# Mutating a nanobody against a YbaB/EbfC family protein

A surface that mixes acidic and basic side chains poses a problem of chemical matching: a charge that suits one neighbor may repel the next, and polar groups that give up water need new partners. The target, a YbaB/EbfC DNA-binding family protein from Micromonosporaceae, presents such a surface, with glutamates and arginines set among small residues across helices, strands and loops. The binder is a 123-residue nanobody, numbered sequentially rather than by an antibody scheme. All structures and effects on binding described here are computed, not measured.

Target sequence: MRAFENQEEVLALIERVRARNQHDTARLESYLAEAGALTGEGFSEDGSVRAEVDEDGLVSRLDIPDSALRRGAHLAEMIMVAIREAQADRALRLTELGQGINGERTAERVRDAIPEHTRDRIAERRRGDGRG

Starting nanobody: QVQLVESGGGLVQAGGSLRLSCAASGATSSLYQITWFRQAPGKEREFVAAVRWSDGRTTYLPSVKGRFTISRDNAKNTVYLQMSSLKPEDTAVYYCGGHDRNGPSYGHLYQYWGQGTQVTVSS

Predicted starting complex, target first:
Amino acid sequence: MRAFENQEEVLALIERVRARNQHDTARLESYLAEAGALTGEGFSEDGSVRAEVDEDGLVSRLDIPDSALRRGAHLAEMIMVAIREAQADRALRLTELGQGINGERTAERVRDAIPEHTRDRIAERRRGDGRG
Amino acid sequence: QVQLVESGGGLVQAGGSLRLSCAASGATSSLYQITWFRQAPGKEREFVAAVRWSDGRTTYLPSVKGRFTISRDNAKNTVYLQMSSLKPEDTAVYYCGGHDRNGPSYGHLYQYWGQGTQVTVSS
Repeated sequence: MRAFENQEEVLALIERVRARNQHDTARLESYLAEAGALTGEGFSEDGSVRAEVDEDGLVSRLDIPDSALRRGAHLAEMIMVAIREAQADRALRLTELGQGINGERTAERVRDAIPEHTRDRIAERRRGDGRG
Repeated sequence: QVQLVESGGGLVQAGGSLRLSCAASGATSSLYQITWFRQAPGKEREFVAAVRWSDGRTTYLPSVKGRFTISRDNAKNTVYLQMSSLKPEDTAVYYCGGHDRNGPSYGHLYQYWGQGTQVTVSS
């Protein structure tokens, strides 16, 4: 009969629950800290204009070649496409980082919020960017 | 294309200090960010701190904020992690990772990795 050993078992259980909660908190804190350092990049459709977004998702850099400056009103559209792609890139990186912490439904929601064309461009760039 | 080498690890008593170095060599002109990670035996890799080259913006794991300071010396292509008030819980292999301004390979958040340096904090 284990009734007289219940105090030790209860204390061990409490400690295991406490240890698990501390572990989960540390994992979440580490994920959030790393996420706070993630950036993203995107390009206009022709690849000439580059945008970068910082760790807050705000535009932090635009690289506009002289050739793009001559496009007039079309330039504004090129810039906006690059910015939206940079934001999508960062969102997808956050999803990658959160594997094992966030559920698959969260990853699907992020992907569904990004136009397929934009996801495809990002994926193609990722495959060609140093993969053997 | 970029090589990262960590140094400065060692054995230190609780409450002590160490400074880790992450020396970058090779094609370093495009480096965007250097990040310190650590991994203790039997545990998952943990983000510690990051520094952005362009403006020195830093990000820290909350449990090390106020005790650890990350900094850069662009002239030496080196990032430092100054660790103070060390605790036994800080015992781990510390790694630096990095990526270029043009972005890391997608599918890998960090393009370059060092070999790691051991930090052991005794009671």

## 1. Q33L+Y106W

The Q33L+Y106W variant's predicted grip on the target is far looser than before. In the starting binder, Gln33 (CDR1) only grazes target Ala37, and Tyr106 (CDR3) grazes target Arg126. The mutations remove an amide and enlarge a ring, leaving no reliable pose. Such light contacts do not explain the loss, and the starting design stays.

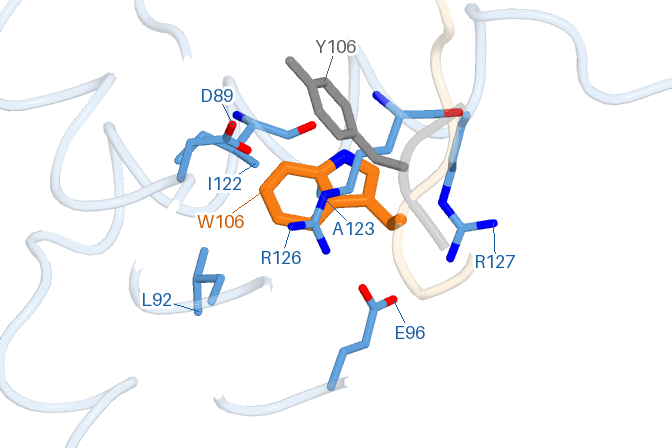
Y106W overlaid on the earlier pose near target Glu96, Arg126 and Arg127, with the old side chain gray, the new one orange and target residues blue. Dashes in these pictures mark polar contacts in a single prediction; the text follows the consensus of the predictions, so the two can differ.

## 2. Y110V

Computationally, the binder carrying Y110V binds very unfavorably compared with the best design so far. Its CDR3 Tyr110 originally lies against target Glu34 and hydrogen-bonds to it. Valine has neither the ring's reach nor its hydroxyl, which may be why no dependable complex emerges. Tyrosine stays.

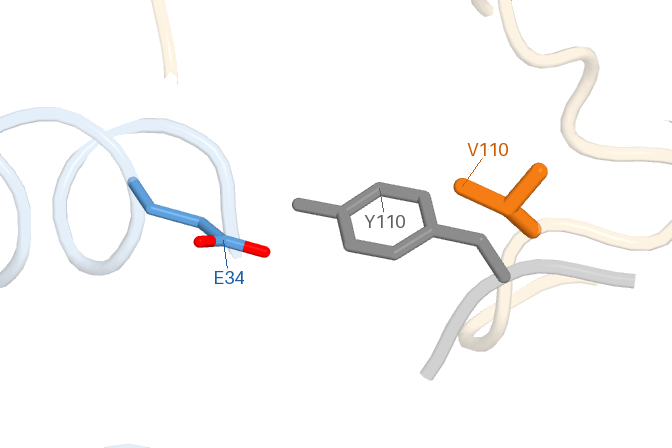
Y110V beside target Glu34.

## 3. R57G+R101D

The R57G+R101D variant, set against the best design so far, is predicted to be a much weaker binder. Binder Arg57 (CDR2) forms a salt bridge with target Glu55, while binder Arg101 (CDR3) rests on target Arg50. Removing one charge and reversing the other plausibly suits the acidic neighborhood poorly, but the pose is uncertain and the effects are inseparable. Both mutations are dropped.

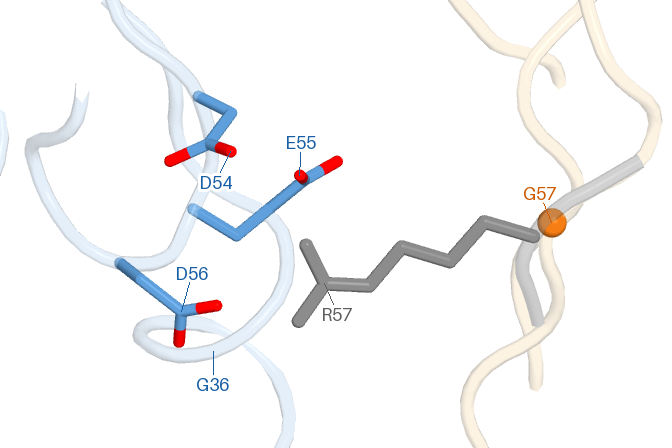
R57G overlaid on the earlier pose near target Asp54, Glu55 and Asp56.

## 4. T59L

With T59L, the modelled grip is much looser than before. Binder Thr59 (CDR2) sits against Ala37 on a target helix. Alanine lets a partner approach closely, so leucine may be too bulky here, although the variant gives no trustworthy pose to confirm this. Threonine stays.

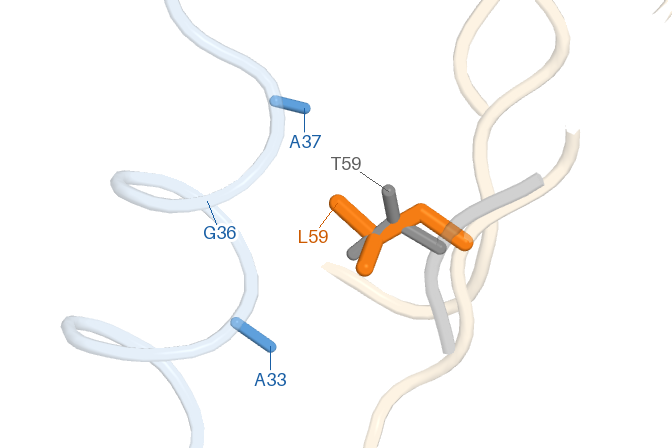
T59L overlaid on the earlier pose near target Ala33, Gly36 and Ala37.

## 5. T59I+H99K+Y106H+G107E

The binder carrying T59I+H99K+Y106H+G107E is computed to bind far less favorably than the best design so far. In the binder's CDR3, His99 has no lasting target contact, while Tyr106 and Gly107 skim target Arg126 and Glu96, respectively. Glutamate at 107 could repel Glu96, and isoleucine at 59 could crowd Ala37. Without a credible pose these remain guesses, and all four are discarded.

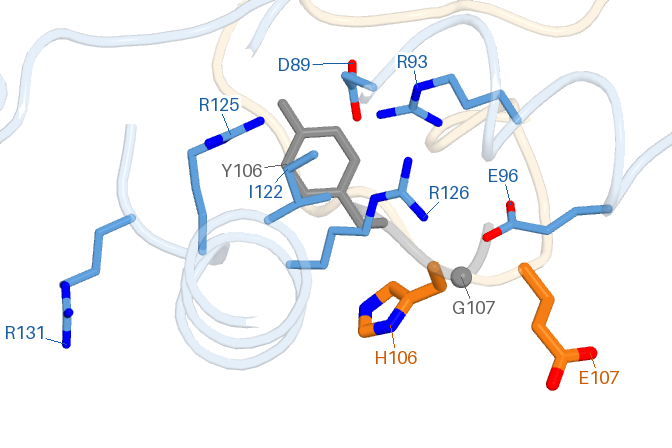
Y106H and G107E near target Arg93, Glu96 and Arg126.

## 6. Y32L+A50T+Y106D+L109F

Against the best design so far, Y32L+A50T+Y106D+L109F is a much weaker predicted binder. Before mutation, binder Tyr32 (CDR1) covers target Thr39 and Glu52, and binder Leu109 (CDR3) meets target Arg93 and Leu97. Binder Ala50 (CDR2) and Tyr106 make only glancing contacts. The variant cannot be placed with confidence, so no single cause stands out, and none of it is kept.

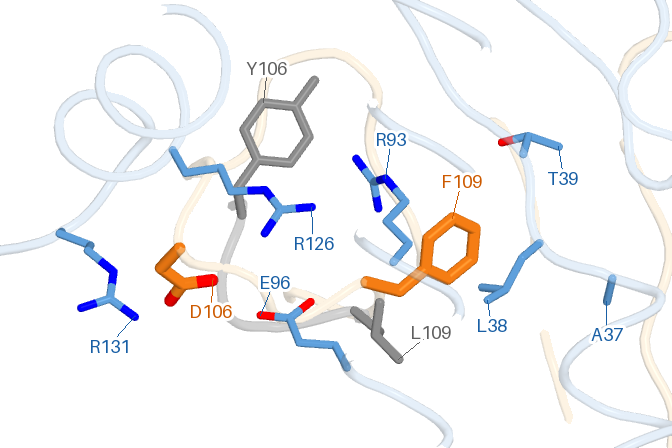
L109F and Y106D overlaid on the earlier pose near target Thr39, Arg93 and Arg126.

## 7. R101E

The R101E variant's predicted grip is looser than before. Binder Arg101 lies against target Arg50, so glutamate might seem a natural match, yet it yields no reliable pose. Target Glu52 is also close and may repel an added carboxylate. Arginine stays.

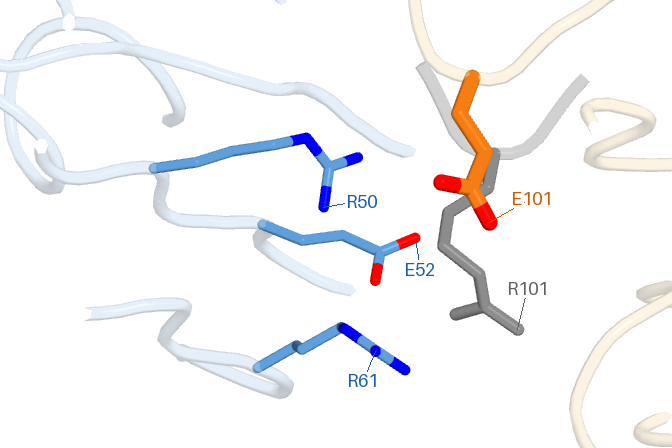
R101E near target Arg50, Glu52 and Arg61.

## 8. R52N+L109Y

Computationally, the binder carrying R52N+L109Y binds favorably compared with the best design so far. In CDR2, binder Arg52 only brushes target Asp54, whereas Asn52 hydrogen-bonds to target Glu55. Binder Tyr109 keeps leucine's contact with Arg93, trades Leu97 for Leu38 and Thr39, and hydrogen-bonds to Thr39 and its backbone. A ring with a polar tip seems well suited to this partly polar loop.

The pose also shifts. Binder Gln33 bonds to the backbone of target Ala37, binder Arg45 and Arg101 form salt bridges with target Glu34 and Glu52, respectively, and binder Tyr110 loses its hold on Glu34. The mutations share the credit, and both are carried forward.

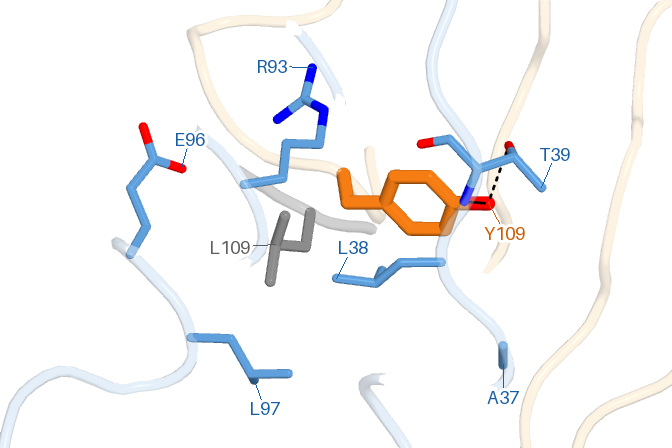
L109Y near target Leu38, Thr39, Arg93 and Leu97.

## 9. Y32S

The Y32S variant, set against the best design so far, is a stronger predicted binder. Serine gives up the binder ring's contacts with target Thr39 and Glu52 and makes no steady ones itself. Elsewhere, binder Ser105 meets target Arg126, the Arg45 salt bridge disappears, and binder Asp55 nears the like-charged target Glu55. These contacts do not clearly explain the gain, though removing the ring may relieve crowding. Y32S is kept.

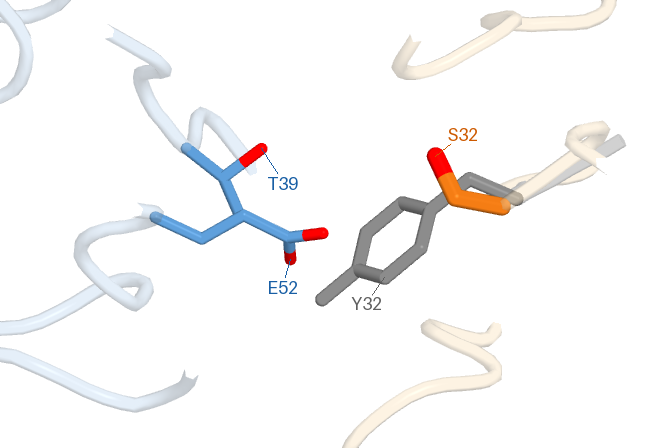
Y32S near target Thr39 and Glu52.

## 10. R101Y

With R101Y, the modelled grip is about as tight as before. Binder Arg101 pairs with target Glu52 but sits near the positive Arg50 and Arg61. Tyrosine sheds both attraction and repulsion, lying against target Glu41 and Arg50, so the effects may cancel. Binder Ser54 gains a hydrogen bond to Glu52, while Ser105 leaves Arg126. Arginine is retained.

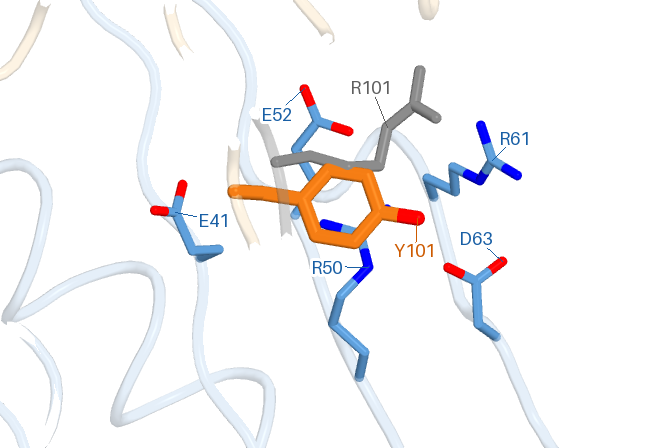
R101Y near target Glu41, Arg50, Glu52 and Arg61.

## 11. N52F+S54A+H108Y+Y110T

The binder carrying N52F+S54A+H108Y+Y110T is computed to bind very unfavorably relative to the best design so far. Phenylalanine cannot reproduce binder Asn52's hydrogen bond to target Glu55. Binder His108 bonds to target Arg93 through the backbone, Tyr110 grazes target Glu34, and Ser54 has no stable contact. Losing the amide may matter, but no dependable pose separates the four effects, and all are dropped.

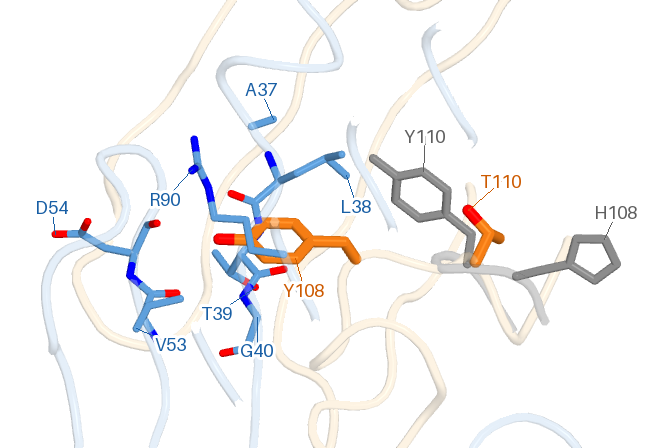
H108Y and Y110T overlaid on the earlier pose near target Leu38, Thr39 and Arg90.

## 12. N102W+G107D

Set against the best design so far, N102W+G107D is predicted to be a far weaker binder. In CDR3, Trp102 exchanges asparagine's hydrogen bond to target Arg50 for one to Glu41, and lies against Glu41 and Phe43. Meanwhile, Asp107 loses glycine's backbone hydrogen bonds to target Arg93 and Arg126. That close approach may depend on glycine's small size, though neither mutation is tested alone. Neither is kept.

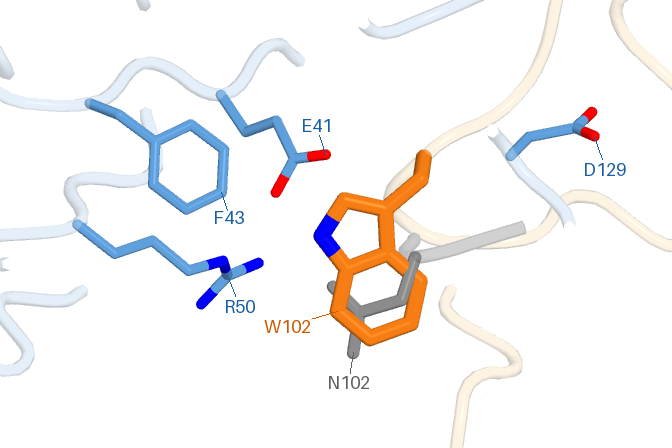
N102W near target Glu41, Phe43 and Arg50, with the earlier binder overlaid on the new pose.

## 13. D55S+R57K+Y106P+H108S

The D55S+R57K+Y106P+H108S variant's predicted grip is tighter than before. Serine at binder position 55 removes a negative charge beside target Asp54 and Glu55, plausibly easing repulsion. Binder Lys57 keeps arginine's salt bridge to target Asp56 but not the one to Glu55.

In CDR3, Pro106 and Ser108 touch the target only lightly, giving up backbone hydrogen bonds to Arg126 and Arg93, respectively. Binder Tyr110 regains its bond to target Glu34, while binder Thr59 and Ser105 leave target Ala33 and Arg126. No mutation can be singled out, and all four are carried forward.

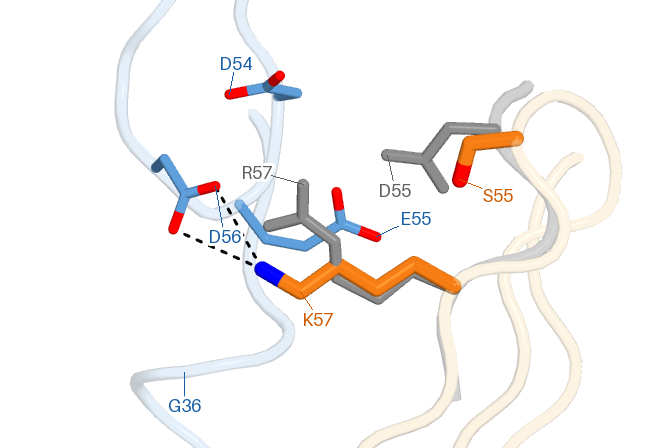
R57K and D55S near target Asp54, Glu55 and Asp56.

## 14. S32Y

Computationally, the binder carrying S32Y binds far less favorably than the best design so far. The restored tyrosine again covers target Thr39 and Glu52, and binder Thr59 regains target Ala33. Added contact evidently need not help. Consistent with step 9, the ring may intrude where binder Tyr109 and Arg101 engage Thr39 and Glu52. Serine stays.

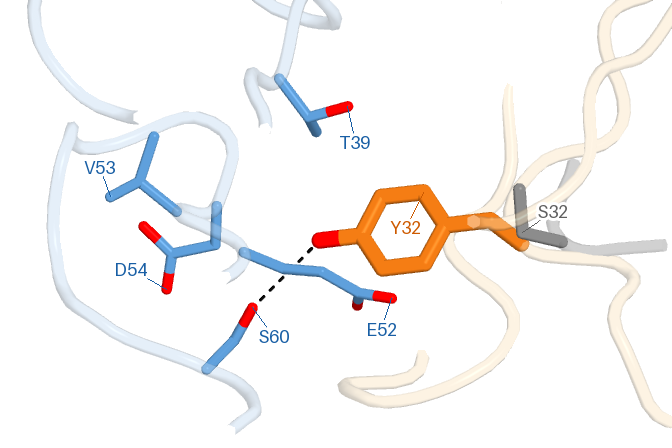
S32Y near target Thr39 and Glu52.

## 15. H99R

The H99R variant, set against the best design so far, is predicted to be a roughly equivalent binder. Binder His99 just reaches target Thr39, whereas arginine forms a salt bridge with target Asp89. It also approaches the positive Arg93, and binder Tyr110 loses its bond to Glu34, which may offset the gain. Histidine is retained.

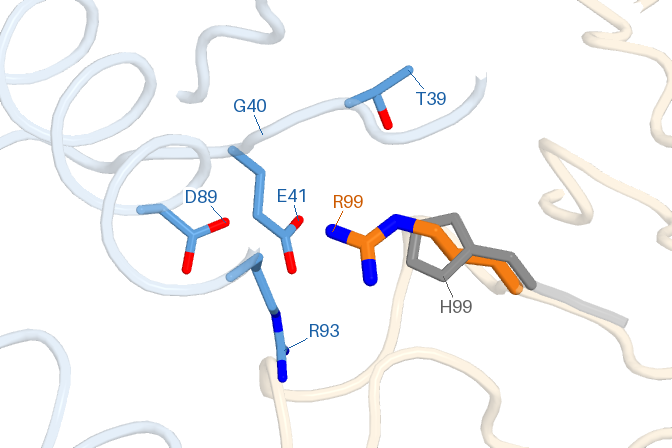
H99R near target Thr39, Asp89 and Arg93.

## The final design and what the target favors

The best design overall comes from step 13 and carries Y32S+R52N+D55S+R57K+Y106P+H108S+L109Y. It is predicted to bind far better than the start, with moderate confidence in the modelled interface.

Final nanobody: QVQLVESGGGLVQAGGSLRLSCAASGATSSLSQITWFRQAPGKEREFVAAVNWSSGKTTYLPSVKGRFTISRDNAKNTVYLQMSSLKPEDTAVYYCGGHDRNGPSPGSYYQYWGQGTQVTVSS

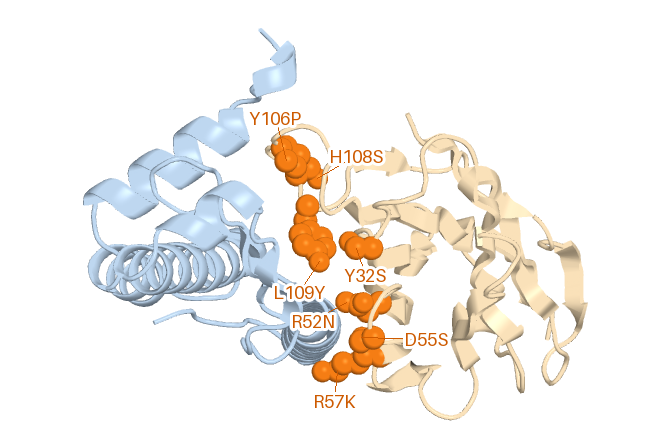
The final complex, with the target pale blue, the binder pale orange and side chains that differ from the start as orange spheres.

In the model, binder framework residues Phe37, Phe47 and Leu61 cover the target helix from Glu29 to Ala37, and binder Glu44 pairs with target Arg27; these positions remain untested. Along that helix, the predictions favor a compact threonine at binder position 59 and tyrosine at 110, with Gln33 bonding to the target backbone.

Facing the target's acidic loop at Asp54 to Asp56, they favor polar, non-acidic side chains in the binder: Asn52, Ser55 and Lys57. Binder Tyr109 supplies packing and hydrogen bonds at target Leu38 and Thr39, while Gly107 meets the backbone of target Arg126. Support for these comes only from combined mutations. Binder position 101 accepts arginine or tyrosine, and position 32 does better with serine than tyrosine.

The predictions argue against tyrosine at binder position 32, leucine at 59, valine at 110, and acidic residues at 101 or, less certainly, 107. On this mixed surface, a new salt bridge may bring no net gain when a like charge sits beside it.